# Minibinder design against an SCP2 domain-containing protein

The target was an SCP2 domain-containing protein from Pacificimonas flava, possibly a single domain of it. Its site combined nonpolar helical side chains, several arginines and a loop rich in proline and cysteine.

Target sequence: MAFDFTALTQTTPVRGLPNWQIRLITAFRVGTMASRVRRDASERLSILLGGDERLRPFRIFVEELGKAWPDPFTVNPPCCAQLSFDEALMLETASLALSGKQDAFHAKLTDMLPLSVRRNLWHISRRLLTDFLKAAH

Starting binder, 70 residues: MEKEEELFEKLYNKMVEKGVEIPISKEDVYEDFLKLVKEGLSEDQIYFELMFKMTELTQEQAEENERRNN

A model of the two together, with the target as the first chain:
């Protein structure tokens, strides 16, 4: 790993993240758990995301991320203070995509994801998360 | 121990083992648990609702702390 991921997860709690990342990961955790137990969380997710209009783009992003990941995505409980490896990687690559840092994005994921998958994830991240970042900030 | 108390202890310990931040007393969590049992939710649904409640409370505390520091 290019970064010391273990040290980051031990010293980078969820509270230390930018607000948009906190909202995104909280919504991701809540949505994932709600689906597993077959509870409708649409209203709750709308509140977390900052508006009903973000719900569909968010759900598409989560669906595409789940298809892209090579193993089941390890999702921590909604109020867990620490990020899983998968959660931290997802937030880092989302940040790179939103910042337009295409080479860094691909470099981060090349050992895990094929090119076609990375290209799709890049595009959906930039398309689907841009408005979320603006509203969450 | 009543069947409800056994279930509560199971779910409460599961939250603790998973590293869930619980910003209220165990007694208060138990009161929320009892309301959910009365709603007729399954064990997994009760667990989800408790987890979501802890998420809301943690966010409210973080927002309150920001207001005090500003």
């Amino acid at each position: 790993m290019a970064f010391d991921f273990t040290a980051l997860t031990q010293t980078t709690p969820v509270r230390g993240l930018p607000n948009w990342q906190i909202r995104l990961i909280t919504a991701f955790r809540v949505g994932t758990m709600a689906s597993r137990v077959r509870r409708d969380a649409s209203e709750r997710l709308s509140i977390l995301l900052g508006g009903d209009e973000r719900l569909r783009p968010f759900r598409i992003f989560v669906e595409e991320l789940g298809k892209a990941w090579p193993d089941p995505f390890t999702v921590n409980p909604p109020c867990c203070a620490q990020l899983s490896f998968d959660e931290a990687l997802m937030l880092e690559t989302a940040s790179l995509a939103l910042s337009g840092k295409q080479d860094a994005f691909h470099a981060k994921l090349t050992d895990m994801l094929p090119l076609s998958v990375r290209r799709n994830l890049w595009h959906i991240s930039r398309r689907l998360l841009t408005d979320f970042l603006k509203a969450a900030h | 121990m009543e069947k409800e108390e056994e279930l509560f202890e199971k779910l409460y310990n599961k939250m603790v083992e998973k590293g869930v931040e619980i910003p209220i007393s165990k007694e208060d969590v138990y009161e929320d648990f009892l309301k959910l049992v009365k709603e007729g939710l399954s064990e997994d649904q009760i667990y989800f609702e408790l987890m979501f409640k802890m998420t809301e409370l943690t966010q409210e505390q973080a927002e309150e702390n920001e207001r005090r520091n500003n």

All structures and outcomes described here came from a model's predictions, and none was measured in an experiment. Each design mutated the binder that was the current lead, beginning with the starting sequence.

1. Val20→Trp was predicted to be harmful. The valine, in a binder loop, had rested against target Pro77 and Cys79. With tryptophan the binder could not be placed reliably, which suggested too little room for so large a ring.

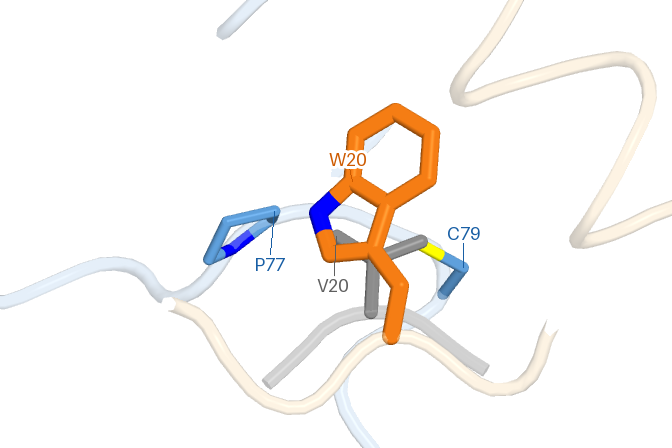
Val20→Trp beside target Pro77 and Cys79, with the old side chain gray, the new one orange and target residues blue. In every panel, a dashed line is a polar contact in that particular model; a bond that most other predictions lack is treated as absent in the text.

2. Glu21→Gly + Gln45→Phe was also predicted to be harmful. Binder Glu21 had shared a backbone hydrogen bond with target Cys79, and Gln45, in helix 3, had bonded to the backbone of target Val37. No dependable binding mode emerged, perhaps because glycine loosened the loop or because a phenyl ring cannot make glutamine's bond.

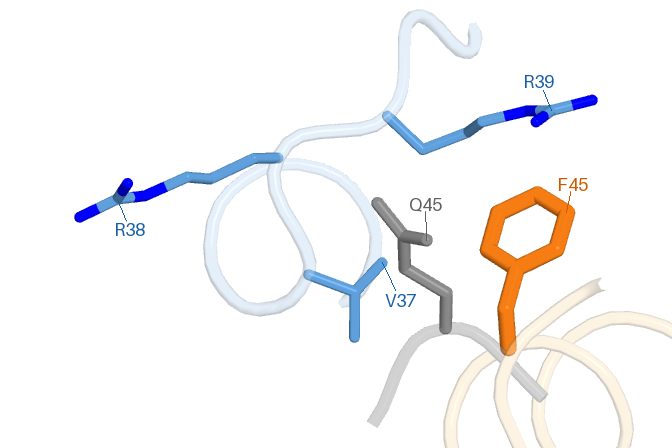
Gln45→Phe near target Val37, Arg38 and Arg39.

3. Met51→Leu + Thr58→Phe was predicted to be very helpful, and became the current lead. In helix 3, leucine kept methionine's contacts with target Met33, Pro77 and Pro78, while phenylalanine lay against target Cys79, which threonine had only grazed. Binder Glu21 also gained a salt bridge to target Arg15. Fuller nonpolar packing was a plausible cause, though neither mutation was tested alone.

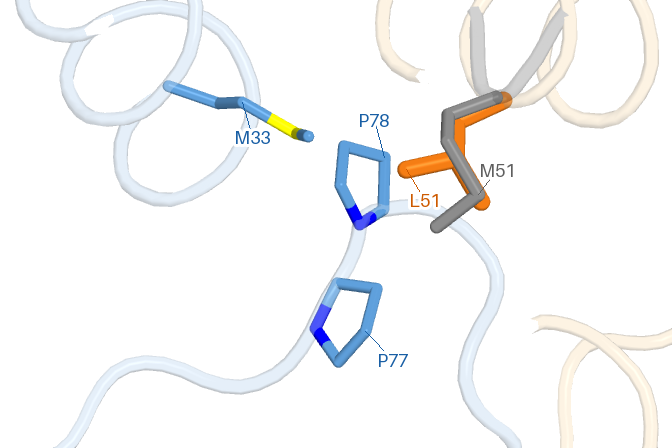
Met51→Leu with target Met33, Pro77 and Pro78.

4. Phe52→Tyr + Thr55→Ser came out as very harmful in the prediction. Binder Phe52 had met target Val30 and Arg44, while Thr55 had brushed target Thr26, Pro78 and Cys79. Burying a tyrosine hydroxyl may have been costly, but the new complex was too uncertain to show this.

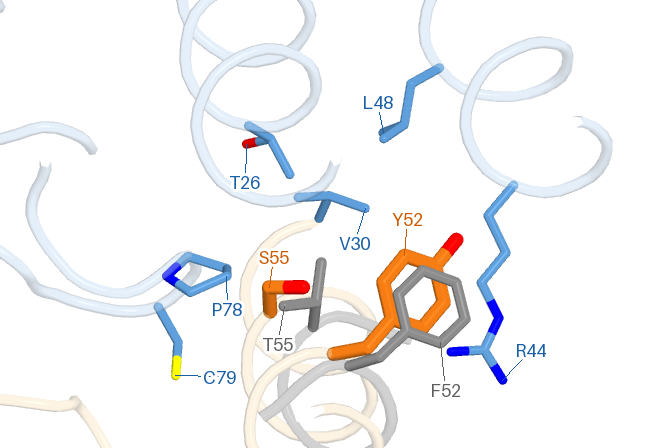
Phe52→Tyr + Thr55→Ser among target Thr26, Val30, Arg44, Leu48, Pro78 and Cys79.

5. For Gly19→Lys + Glu49→Gln, the predicted effect was strongly harmful. The binder's loop glycine had made a backbone hydrogen bond to target Ala81, and Glu49 had formed salt bridges with target Arg39 and Arg44. The binder no longer docked convincingly, possibly through loss of that charge or of a loop shape that favored glycine.

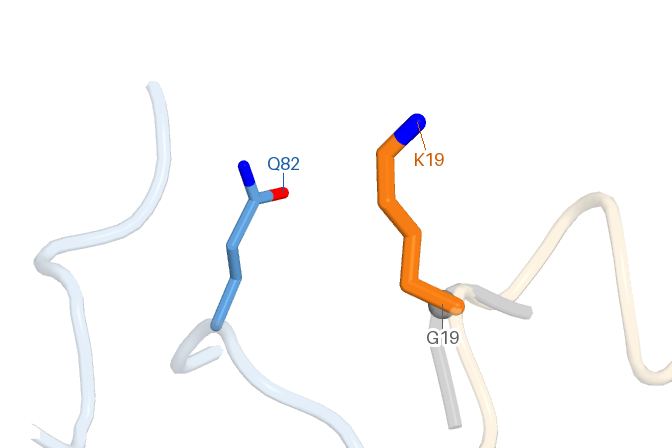
Gly19→Lys next to target Gln82.

6. Lys18→Glu + Leu51→Ile was predicted to be very harmful. Binder position 18, in helix 1, still touched target Pro77, but isoleucine lost that proline while keeping target Met33 and Pro78. Binder Val20 also came away from target Pro77 and Cys79. Either the charge reversal or the different branching could have unsettled this patch.

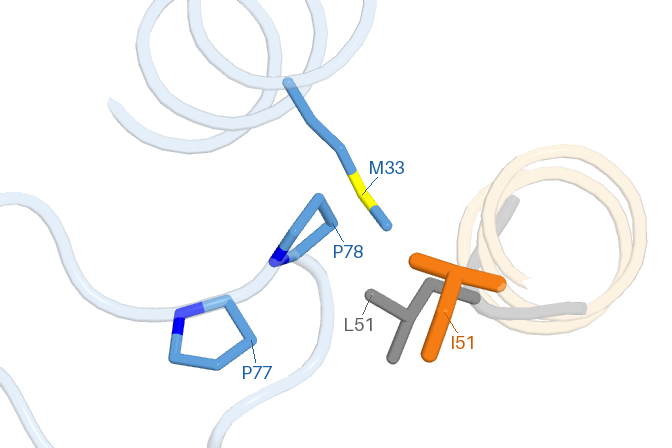
Leu51→Ile beside target Met33, Pro77 and Pro78.

7. Phe52→Trp was predicted to be helpful and was carried forward. The larger ring preserved the contacts with target Val30 and Arg44 and also reached target Leu48, so it probably covered more nonpolar surface.

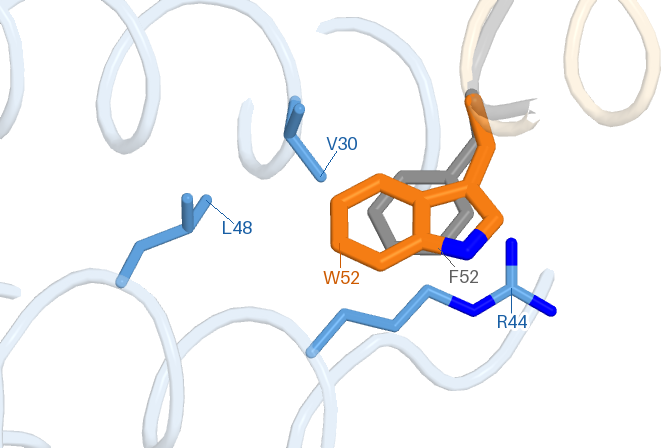
Phe52→Trp with target Val30, Arg44 and Leu48.

8. Glu21→Trp was predicted to be harmless but no improvement, so the current lead stood. Tryptophan gave up the salt bridge to target Arg15 and the contact with target Ala81, yet retained the backbone bond to target Cys79. The main chain seemed to matter more here than the side chain.

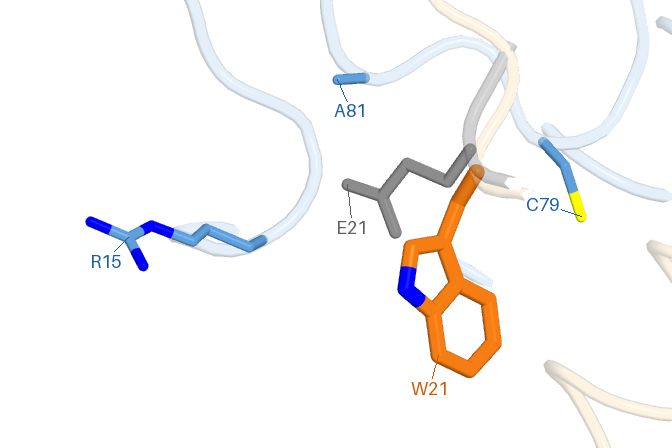
Glu21→Trp near target Arg15, Cys79 and Ala81.

9. A harmful effect was predicted for Gln45→Glu + Met54→Val. Glutamate formed a salt bridge with target Arg39 but lost the hydrogen bond and packing with target Val37, from which binder Asp44 also separated. Valine still touched target Cys79, as methionine had. The new charge pair may not have repaid the losses at Val37.

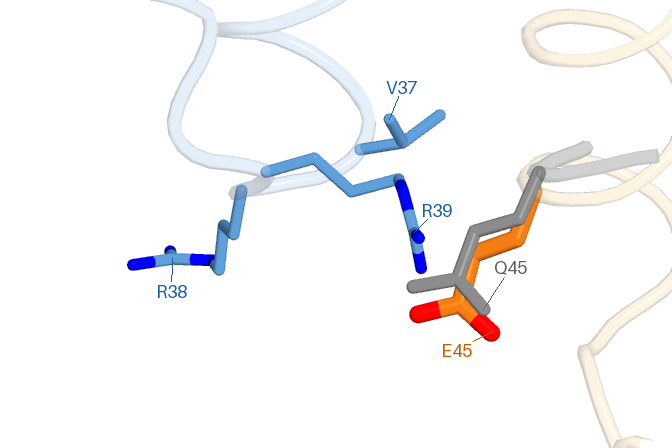
Gln45→Glu beside target Val37, Arg38 and Arg39.

10. Asp44→Arg + Leu51→Phe was predicted to be severely harmful. Binder Asp44 had leaned on target Val37, and Leu51 on target Met33, Pro77 and Pro78. The model found no trustworthy arrangement, with repulsion from the target's arginines and crowding by the ring both possible causes.

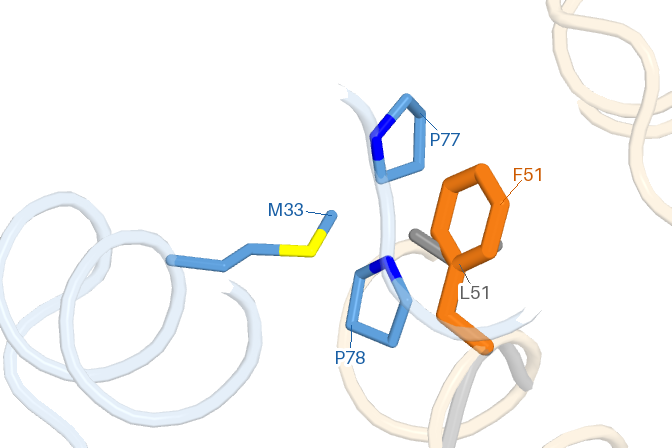
Leu51→Phe among target Met33, Pro77 and Pro78.

11. Gln59→Met, predicted to be helpful, entered the current lead. Glutamine, further along helix 3, had scarcely reached target Leu48, whereas methionine settled against target Ile22, Arg23 and Leu48. Binder Phe58 added contacts with target Val14 and Ile22, and binder Gln61 hydrogen-bonded to target Arg15. A flexible nonpolar chain apparently seated this stretch of helix better.

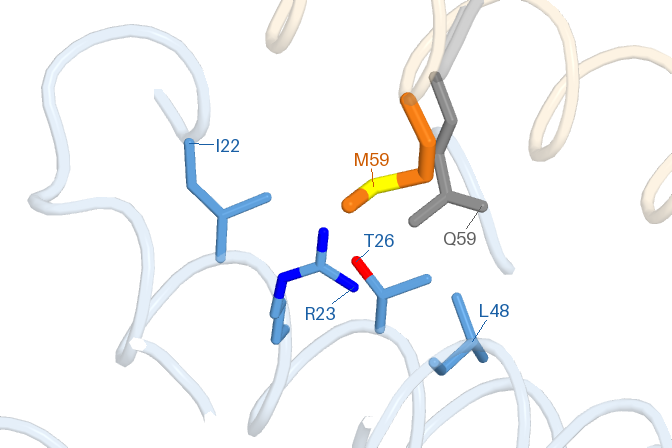
Gln59→Met with target Ile22, Arg23, Thr26 and Leu48.

12. Gln45→Tyr was predicted to be harmful. Tyrosine stayed against target Arg39 but neither bonded to nor touched target Val37. Binder Asp44 lost Val37 too, and binder Leu51 lost target Pro78. This single mutation strengthened the case that glutamine's bond to the target backbone mattered.

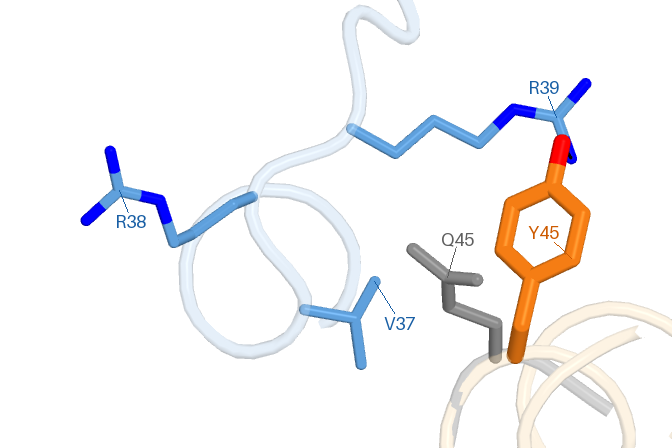
Gln45→Tyr near target Val37, Arg38 and Arg39.

13. With Leu51→Tyr, the predicted effect was again harmful. Tyrosine kept leucine's contacts with target Met33 and Pro78 and added target Pro77, which leucine by then no longer reached. The contacts did not explain the decline.

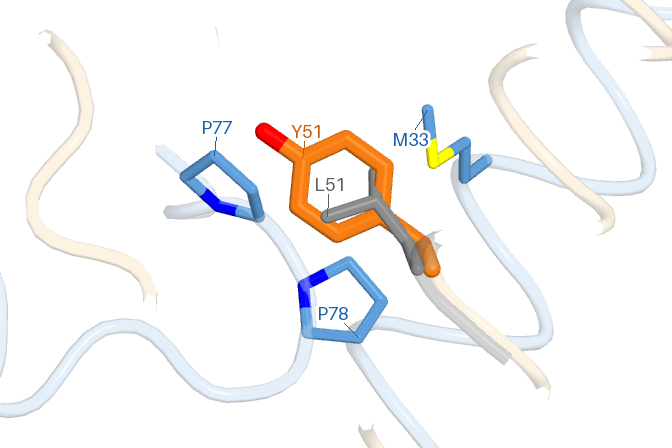
Leu51→Tyr beside target Met33, Pro77 and Pro78.

14. Leu51→Tyr + Met59→Glu was predicted to be very harmful. The binder had no reliable placement and fared worse than with tyrosine alone. That implicated glutamate, which put a charge where methionine had packed against target Ile22, Arg23 and Leu48.

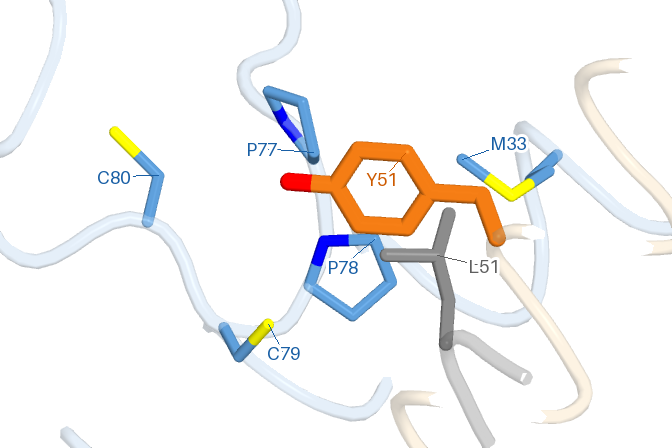
Leu51→Tyr with target Met33, Pro77, Pro78, Cys79 and Cys80.

15. The prediction for Asp44→Arg + Phe58→Trp was a large harmful effect. The binder's new arginine still met target Val37. Tryptophan kept target Arg15, Ile22 and Cys79 but lost Val14, and binder Met59 slipped off target Ile22. The bulkier ring may have disturbed its neighbor, although the charge reversal could also have been responsible.

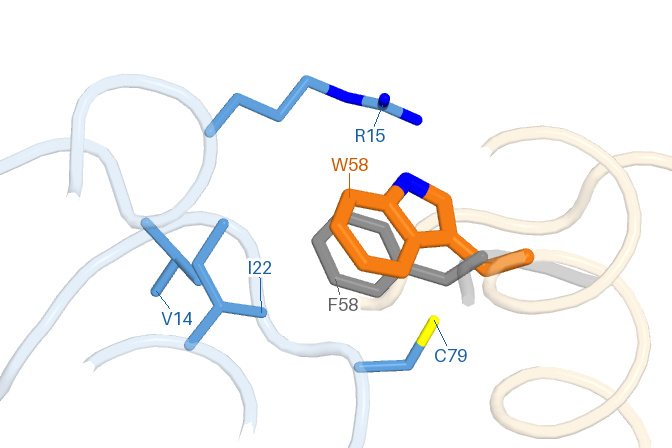
Phe58→Trp among target Val14, Arg15, Ile22 and Cys79.

16. Met59→Val was predicted to be harmful. Valine held on to target Leu48 but fell short of target Ile22 and Arg23, suggesting that this position needed length as well as nonpolar character.

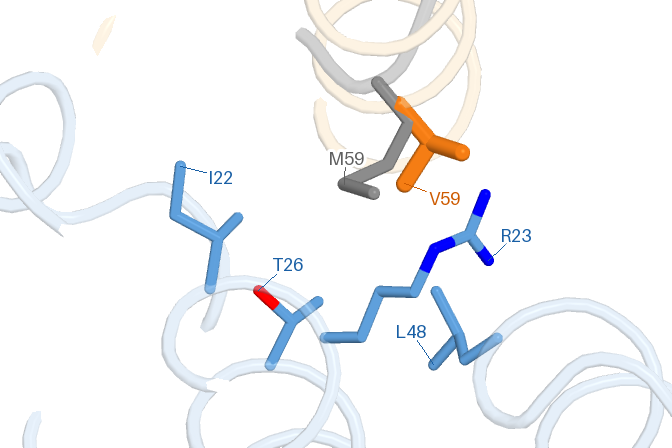
Met59→Val near target Ile22, Arg23, Thr26 and Leu48.

17. Phe48→Leu + Glu49→Ile was predicted to be strongly harmful. Binder Phe48 had spanned target Val30, Met33, Ala34, Val37 and Arg39, while Glu49 had paired with target Arg39 and Arg44. No credible complex remained, presumably because the design shrank a central side chain and removed the neighboring charge at once.

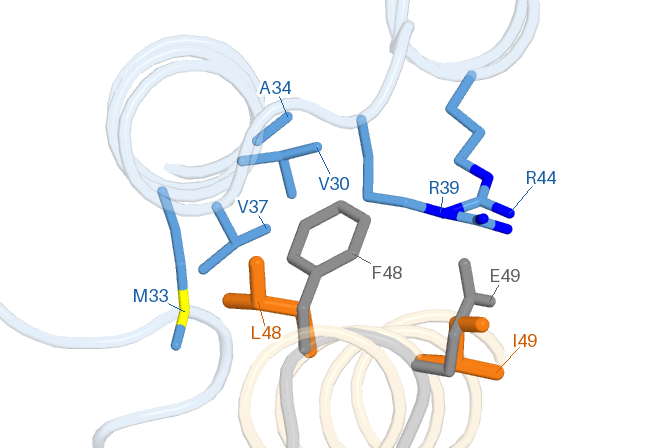
Phe48→Leu + Glu49→Ile, laid onto the earlier design's pose, with target Val30, Met33, Ala34, Val37, Arg39 and Arg44.

18. Val20→Ile + Ala62→Glu was predicted to be helpful, and both mutations were kept. Isoleucine retained target Pro77 and Cys79 and added Cys80. In helix 3, glutamate formed a salt bridge with target Arg15 where alanine had made no lasting contact. Together these gains seemingly outweighed the loss of binder Phe58's contact with target Ile22 and binder Glu63's salt bridge to target Arg23.

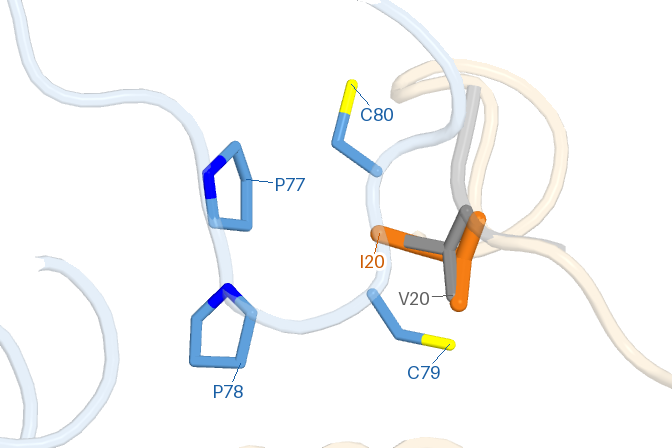
Val20→Ile beside target Pro77, Pro78, Cys79 and Cys80.

Design 18 was the best overall, predicted to be far better than the start and modelled with a confident interface. It carried Val20→Ile + Met51→Leu + Phe52→Trp + Thr58→Phe + Gln59→Met + Ala62→Glu.

Final sequence: MEKEEELFEKLYNKMVEKGIEIPISKEDVYEDFLKLVKEGLSEDQIYFELLWKMTELFMEQEEENERRNN

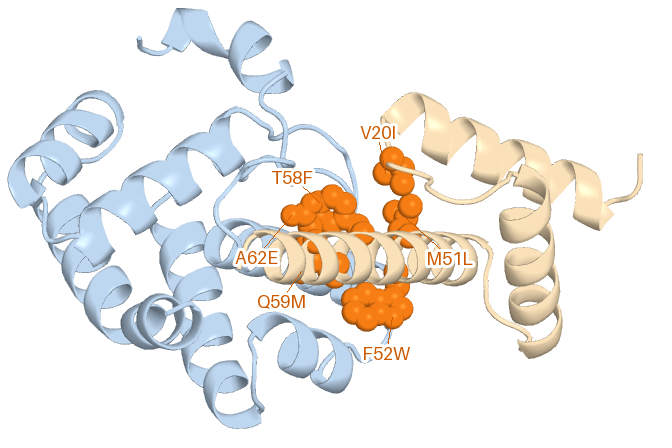
The whole final complex, with the target pale blue, the binder pale orange and side chains that differ from the start as orange spheres.

The predictions favored a binder that laid a nonpolar face of helix 3 along the target. Binder Phe48 covered the patch from target Val30 to Val37, Leu51 fitted against target Met33 and Pro78, and Trp52 extended to target Leu48. Further along, the preferred designs had phenylalanine at binder position 58, against target Val14 and Cys79, and a long nonpolar methionine at 59, against target Ile22 and Arg23. The binder's loop held target Cys79 and Ala81 through backbone bonds from Glu21 and Gly19, with a modest branched side chain between them at 20.

Around this core, the predictions favored glutamine at binder position 45 for the backbone of target Val37, and acidic residues facing arginines: binder Glu49 for target Arg39 and Arg44, and binder Glu62 for target Arg15. In the binder, they disfavored tryptophan at 20, tyrosine at 45 or 51, and valine or glutamate at 59. Designs that removed the charge at 49 or put arginine at 44 also fared much worse, though those mutations were only tested alongside others.